# Side-chain swaps in a minibinder against a histidine kinase domain

The surface covered by the binder was made of several short stretches of helix and the loops beside them, with nonpolar side chains lying among charged and polar ones. It belonged to a Bacteroidota protein annotated as a signal transduction histidine kinase internal region domain-containing protein, and the sequence used may be just one domain of it. Every structure and binding outcome here was computed, and nothing was measured.

Target: MAGELKFAETYVRLQQTRFERGLLVNFLVPEEYYHRKIAPVTLQNMIENAIKHNIIDEESPLEIDIYSEDDYIVVRNNLQKKNFVETSNRQGLNNLQSLYHYLSDRAVEIEENKNYFMVKIPLL

Starting binder, 91 residues: PSPKQRRRRALRRPEAAGRNANPDTAAAYINEFQEYLVTVLDDDDDDDDEDTYLTDEQLDEHLAIARKLISPDSFEVLVRLADVYRRKRHQ

A model of the two together, with the target as the first chain:
């Protein structure tokens, strides 16, 4: 977990050079979870997914929260859907679900409502 | 070409990418590697084409590259996936 958080932080810093104050990412994972495991690049892939599907604007920023809940890591963002979303971007969520099928008895969970999009990733 | 052959063709060794620590290049390689392994695990149809499978040596070469690109805790998860792949190949 600690390594994946660091990997994700590096990616976020790179993305913030493009989007500046339009992109806000909150790392809210407590240290008690740092020994838990997820597949490599998982957090970066979910952050990239949030960036690709949403409008990013300094007056209405995209906010991404990364936290732990009930033996999951959760990546959640506010919804600012783009008018055009390429179908290839859904491939990333399908790939995540397929990958974790071989790693855990618990599935990746995806939730969307009017306020947010959320991916729950089982801790390994 | 078959789906497995297209995916094997897409799985390329990054040139000395592990030395440069470029997050986008490292992430792309790891994603390709994991996607390849899962694609083979999901597909029961292509047992006739031995060229679609990584040999144990080729798998170990890719693991050695990946070890340089990701943290030890994440590498352990990738090794678990690679072990599932290896067991299927030897059935």
């Amino acid at each position: 977990m600690a390594g994946e958080l660091k990997f994700a932080e590096t990616y976020v810093r790179l993305q913030q050079t493009r989007f500046e104050r339009g992109l806000l990412v909150n790392f809210l994972v407590p240290e008690e979870y740092y020994h838990r495991k997820i597949a490599p690049v998982t957090l970066q892939n979910m952050i990239e997914n949030a960036i690709k599907h949403n409008i990013i604007d300094e007056e209405s920023p995209l906010e991404i929260d990364i936290y732990s809940e009930d033996d999951y890591i959760v990546v959640r963002n506010n919804l600012q859907k783009k008018n055009f979303v390429e179908t290839s971007n859904r491939q990333g969520l399908n790939n995540l679900q397929s990958l974790y099928h071989y790693l855990s008895d618990r599935a990746v969970e995806i939730e969307e409502n009017k306020n947010y999009f959320m991916v729950k990733i089982p801790l390994l | 070409p078959s789906p497995k052959q297209r995916r094997r063709r897409a799985l390329r060794r990054p040139e000395a990418a592990g030395r440069n620590a470029n997050p986008d290049t490292a992430a792309a390689y790891i994603n390709e590697f994991q996607e390849y392994l899962v694609t083979v695990l999901d597909d029961d149809d292509d047992d006739d084409d031995e060229d679609t499978y990584l040999t144990d040596e080729q798998l170990d070469e890719h693991l050695a590259i990946a070890r340089k690109l990701i943290s030890p805790d994440s590498f352990e998860v990738l090794v678990r996936l690679a072990d599932v792949y290896r067991r299927k190949r030897h059935q």

The binder met the target mainly through helices 2 and 4. Helix 2 ran from target F7 and V41, past P40 and N45, to S98, L99 and Y102. Helix 4 covered target E4, the loop from K37 to P40, and L99, L103 and L124. All swaps were in the binder, each made on the running best, which at first was the starting design.

## Candidate 1

Binding-wise, the S71T+V77I+R80K+V84I variant was predicted to be essentially unchanged. In the binder's loop, T71 rested on target G3, which serine had only grazed, and on helix 4, I84 similarly made fuller contact with target Y102. I77 stayed against target K37, A39, L103 and L124 but left I38, while K80 lost the arginine's faint contacts. These conservative swaps seemed to be tolerated together, and none was kept.

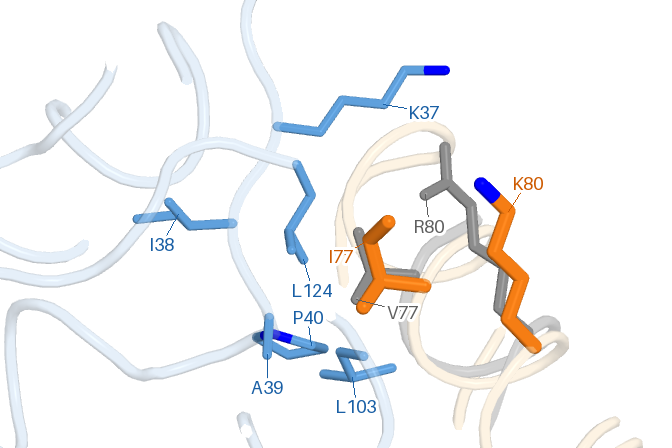
V77I and R80K beside target K37, I38, A39, P40, L103 and L124, with old side chains gray, new ones orange and target residues blue. These views use one predicted model apiece and draw its polar contacts as dashes; the text counts only contacts that most of the models share.

## Candidate 2

Adding E35R was expected to make no real difference to binding. Glutamate and arginine alike only brushed target N95 from helix 2, which may be why reversing the charge mattered so little. The starting design remained the running best.

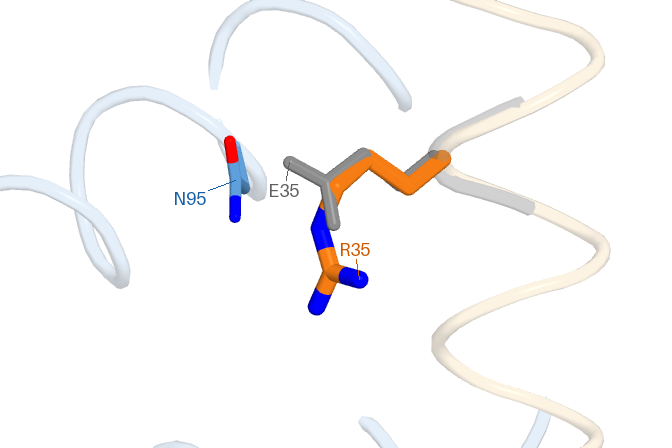
E35R beside target N95.

## Candidate 3

Next to the running best, I30V+N31R+S74T+V77I was modelled to bind about equally well. On helix 2, the smaller V30 still reached target P40 and V41, and R31 kept the hydrogen bond to target N45 while adding a salt bridge to E48. On helix 4, T74 lost serine's hydrogen bond to target E4, and I77 again left target I38. Binder Q34 also slipped off target L99. Gains and losses may have cancelled, and the swaps were set aside.

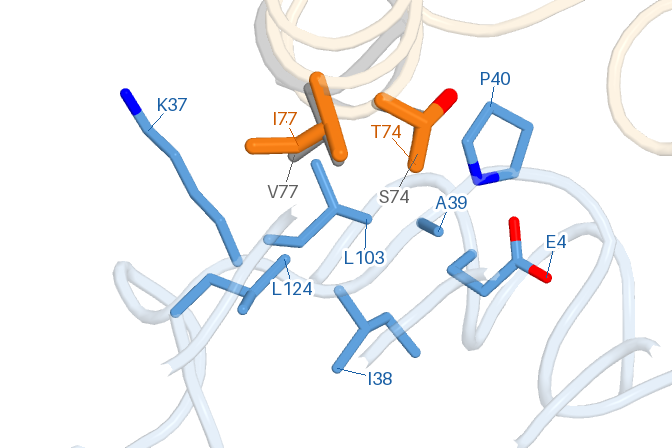
V77I and S74T with target E4, K37, I38, A39, P40, L103 and L124.

## Candidate 4

The E35R+E57A+E61A+V84K variant was predicted to bind more tightly than the running best. This time R35 lay against target N95 and hydrogen-bonded to it. K84 leaned on target Y102, which valine had hardly reached; lysine's long carbon chain can cover an aromatic ring. Positions 57 and 61, on helix 3, had no lasting contact with the target before or after.

Removing three glutamates made the binder less negative, which might have suited a surface carrying target E4 and E48. E35R alone had been neutral, and the other swaps were not tried singly, so the credit could not be assigned. All four were carried forward.

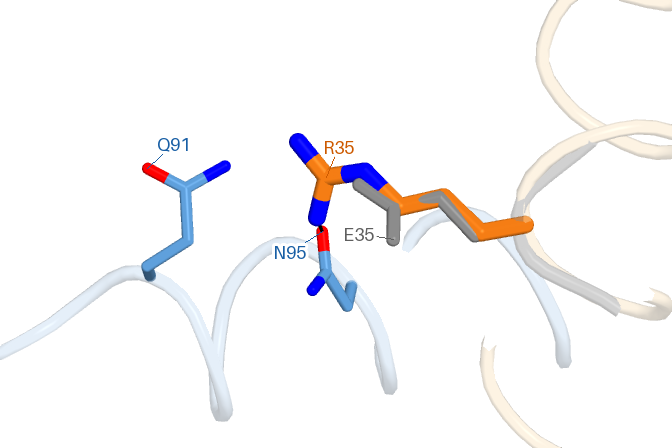
E35R with target Q91 and N95.

## Candidate 5

Predicted binding was severely impaired in the V38L+D73A+E76L+V77N variant. L38 kept valine's contacts with target S98, L99 and Y102, so the larger changes lay on helix 4. D73A and E76L removed both acidic side chains beside target K37, and with them the salt bridge from position 76. N77 hydrogen-bonded to the backbone of target I38 but gave up valine's packing against K37, A39 and L103. Binder R80 found a hydrogen bond to the backbone of target L103, but this probably could not offset lost charge pairing and a polar group in a nonpolar site. The candidate was dropped.

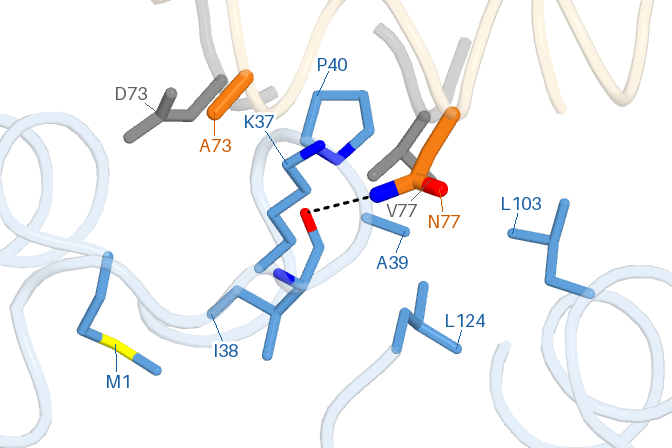
V77N and D73A near target M1, K37, I38, A39, P40, L103 and L124.

## Candidate 6

Adding A27Y+Q34W+D73Y+K84L was expected to weaken binding greatly. The variant could not be placed reliably on the target, so its contacts were unknown. Previously, the small binder A27 had sat against target F7 and V41, Q34 had hydrogen-bonded to the backbone of target P40, and D73 and K84 had touched target K37 and Y102, respectively. Crowding by three new aromatic side chains was a plausible cause. Nothing was kept.

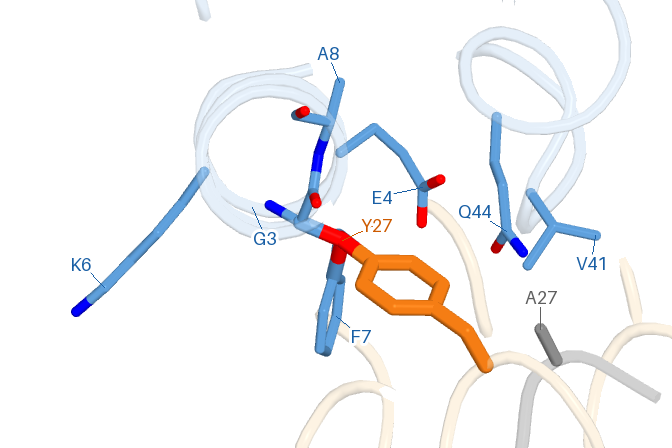
A27Y with nearby target residues, including E4, F7, V41 and Q44.

## Candidate 7

Against the running best, N31D+R35F+D73N+L78W was modelled to bind far worse. D31 still hydrogen-bonded to target N45, but put a negative charge where arginine had earlier reached target E48. F35 touched target N95 without arginine's hydrogen bond. N73 gained hydrogen bonds to the backbone of target M1 and H35, and W78 pressed on target P40, which leucine had only skimmed. Meanwhile binder A27 came away from target F7 and V41. Charge repulsion or the bulky tryptophan may have shifted helix 2, and the swaps were discarded.

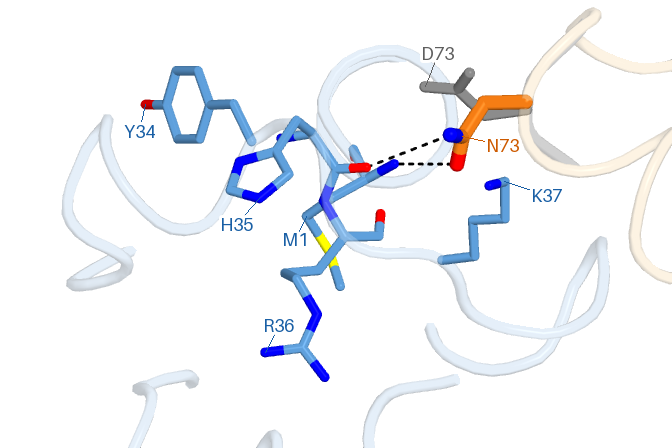
D73N beside target M1, Y34, H35, R36 and K37.

## Candidate 8

The Q34F variant was predicted to bind less tightly than the running best. Glutamine on helix 2 had lain against target P40 and L99 while hydrogen-bonding to the P40 backbone. Phenylalanine kept that packing and added target A39, but its ring could not make the hydrogen bond. Neighbouring contacts shifted too, with binder L81 moving from target L99 to Y102 and binder A27 leaving target F7. This lone swap suggested that a slim, polar side chain suited the site better than extra nonpolar surface did. Q34 stayed.

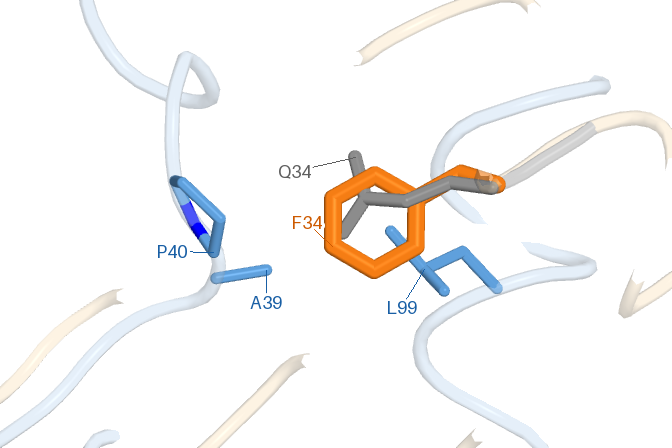
Q34F against target A39, P40 and L99.

## Candidate 9

In predicted binding, N31Q+L41R+D42T+L81K was heavily impaired, and no dependable bound arrangement emerged. At the end of helix 2, L41 and D42 had gripped target Y102 through packing and hydrogen bonds. L81 had covered target L99, and N31 had hydrogen-bonded to target N45. Replacing two leucines with charged residues may have spoiled the nonpolar patch, though no single swap could be blamed. The running best stood.

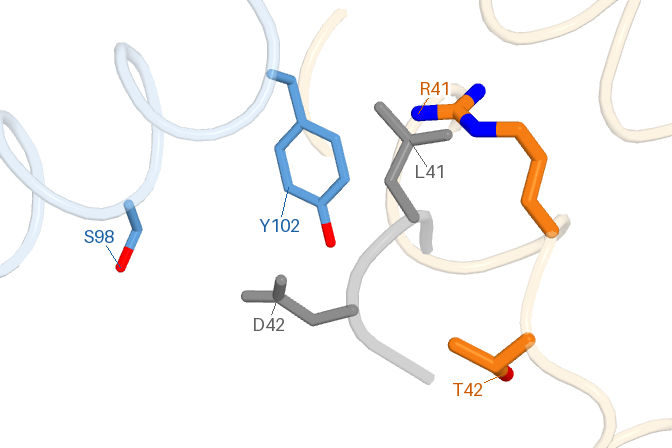
D42T and L41R near target S98 and Y102, with the variant laid onto the earlier design's pose.

## Candidate 10

Introducing V38I+D73R+S74F+V77M was expected to make binding much weaker. The model was again too uncertain to read new contacts. All four side chains had grown, including V38 against target L99 and its neighbours, S74 against target E4 and P40, and V77 along the target loop. Phenylalanine could not supply serine's hydrogen bond, and R73 brought a positive charge to a position beside target K37. Crowding and repulsion were both possible, and the candidate was not kept.

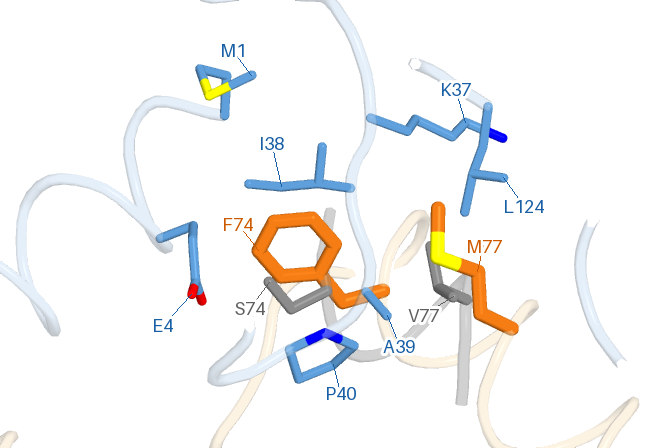
V77M and S74F with target M1, E4, K37, I38, A39, P40 and L124.

## Candidate 11

Compared with the running best, A27L+Q34V+R35M+D42M was computed to bind far worse. L27 reached target Y11 and Q44 and kept V41, but left F7. The other swaps removed hydrogen bonds along helix 2: V34 lost target P40 altogether, M35 merely rested on target N95, and M42 scarcely touched target Y102. New hydrogen bonds from binder R7 to target N95 and binder S71 to target E4 hinted that the binder had shifted. Making this helix greasier appeared to cost it its polar anchors, and the swaps were dropped.

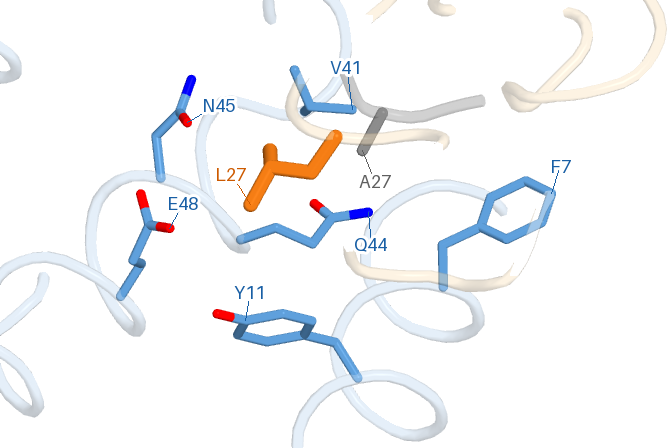
A27L among target F7, Y11, V41, Q44, N45 and E48.

## Candidate 12

The complex with A27S+N31D+L41A+E76Q was predicted to be much less tight than with the running best. S27 traded nonpolar contact with target F7 and V41 for a hydrogen bond to Q44. D31 again held target N45 while bringing negative charge toward E48. A41 offered target Y102 a smaller side chain and lost its backbone hydrogen bond, and Q76 reduced the salt bridge with target K37 to a hydrogen bond. Several modest losses may have added up. The running best was unchanged.

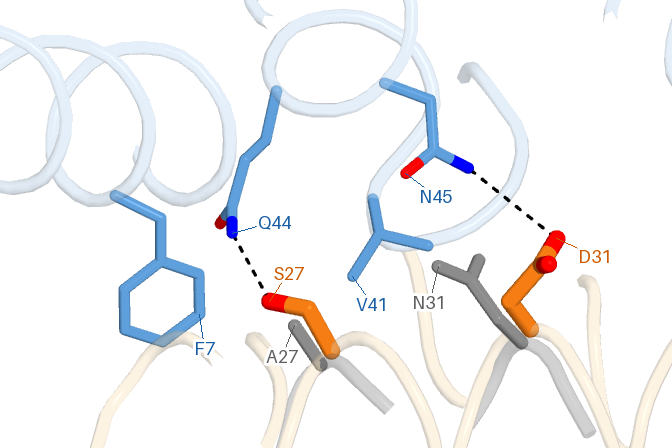
A27S and N31D with target F7, V41, Q44 and N45.

## Candidate 13

As for binding, the P14L variant was predicted to be improved. Position 14 lay in helix 1, and neither residue there held a contact with the target, so direct contacts did not explain the gain. Proline lacks the backbone NH needed for helical hydrogen bonding, whereas leucine favors helices, so the swap may have steadied the binder's fold. P14L was carried forward.

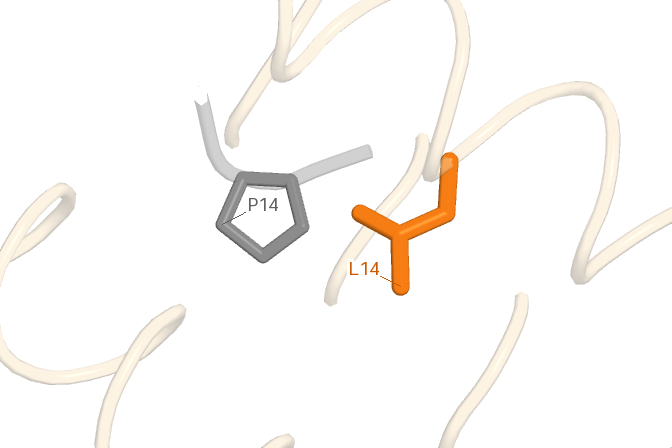
P14L, with the old binder laid onto the new pose and no target residue close enough to be drawn.

## Candidate 14

Adding L41I was expected to leave binding about the same. Isoleucine still lay against target Y102, although the backbone hydrogen bonds from binder positions 41 and 42 to that tyrosine disappeared. Binder L81 gained contact with target L103. Those backbone bonds therefore seemed dispensable while the packing and the D42 side-chain hydrogen bond remained. L41 was retained.

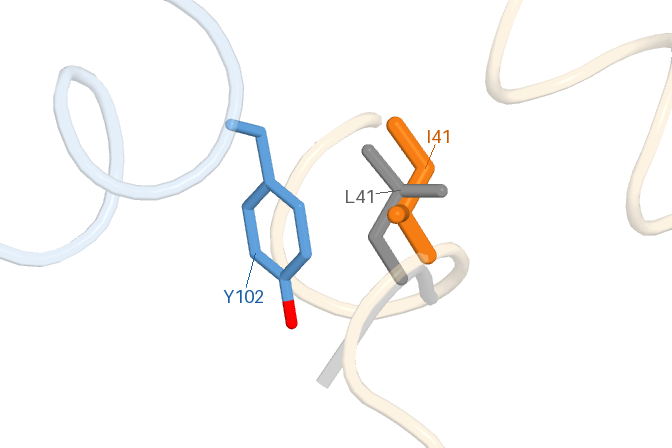
L41I against target Y102.

## Candidate 15

Beside the running best, A27I+D42L+I70M+S74Y was modelled to bind much worse. No trustworthy placement on the target was found. The swaps enlarged the small residues at positions 27 and 74, removed the D42 side chain that hydrogen-bonded to target Y102, and replaced loop residue I70 against target P40. As in earlier candidates, bulk at 27 or 74 was a suspect, but it was not isolated. None of the swaps was kept.

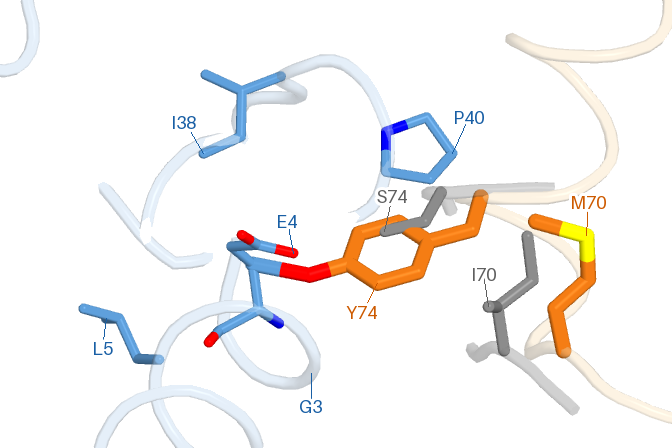
S74Y and I70M near target G3, E4, L5, I38 and P40.

## Candidate 16

The I30Y+S71Q+D73V+V77Y variant was predicted to bind far less tightly than the running best. Y30 kept target P40 but lost V41, and Q71 lost serine's slight touch on target G3. V73 lacked the hydrogen bond that D73 now made to the backbone of target M1, and Y77 no longer reached target K37 or I38. Binder Q34 and I70 both came off target P40, with Q34 hydrogen-bonding to target N95 instead. The two tyrosines may have been too large to fit around the proline, and the candidate was dropped.

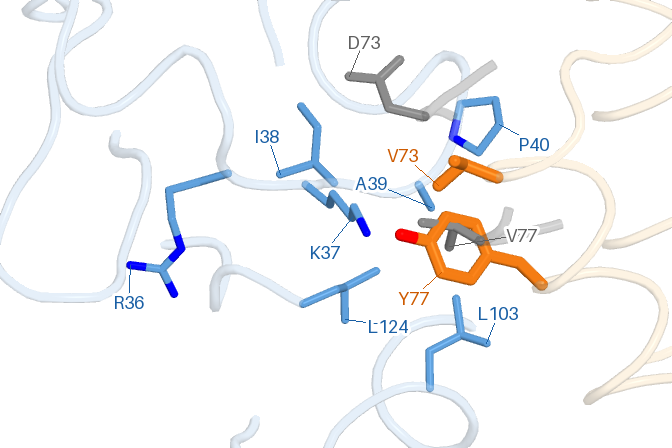
V77Y and D73V with target R36, K37, I38, A39, P40, L103 and L124.

## The overall best design

The best design was candidate 13, carrying P14L+E35R+E57A+E61A+V84K. It was predicted to bind far better than the start, with a confidently modelled interface. Of its swapped residues, only K84 held a steady contact with the target; the R35 hydrogen bond seen in candidate 4 did not persist.

Final binder: PSPKQRRRRALRRLEAAGRNANPDTAAAYINEFQRYLVTVLDDDDDDDDEDTYLTDAQLDAHLAIARKLISPDSFEVLVRLADKYRRKRHQ

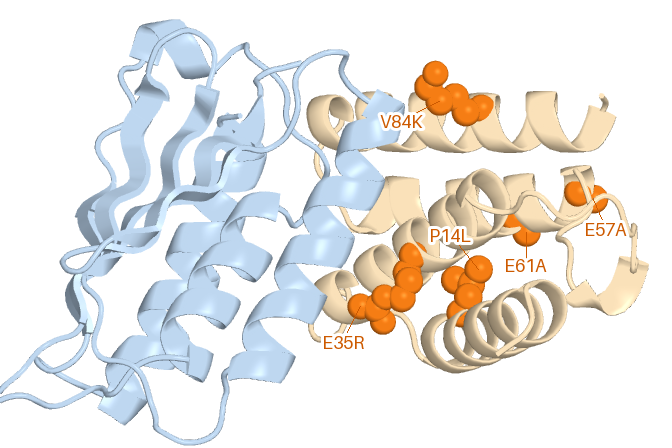
The whole final complex, with the target pale blue, the binder pale orange and the side chains that differ from the start as orange spheres.

## What this target wanted from a binder

The predictions favored compact nonpolar side chains around target P40, V41 and L99: binder A27, isoleucine or valine at 30, V38, I70, valine or isoleucine at 77, and L81. Target Y102 was best served by leucine or isoleucine at binder position 41, with D42 hydrogen-bonding to it and K84 alongside.

They also favored keeping the polar partners: binder Q34 for the target P40 backbone, asparagine or arginine at 31 for target N45, a small S74 or T74 by target E4, and acidic D73 and E76 by target K37. The preference for Q34 over phenylalanine was tested alone, whereas most others were inferred from grouped swaps.

The predictions argued against aromatic bulk at binder positions 27, 30, 34, 74 and 77, aspartate at 31, and charges in place of the interface leucines. Away from the interface, they favored leucine over proline in helix 1, and possibly a less acidic helix 3.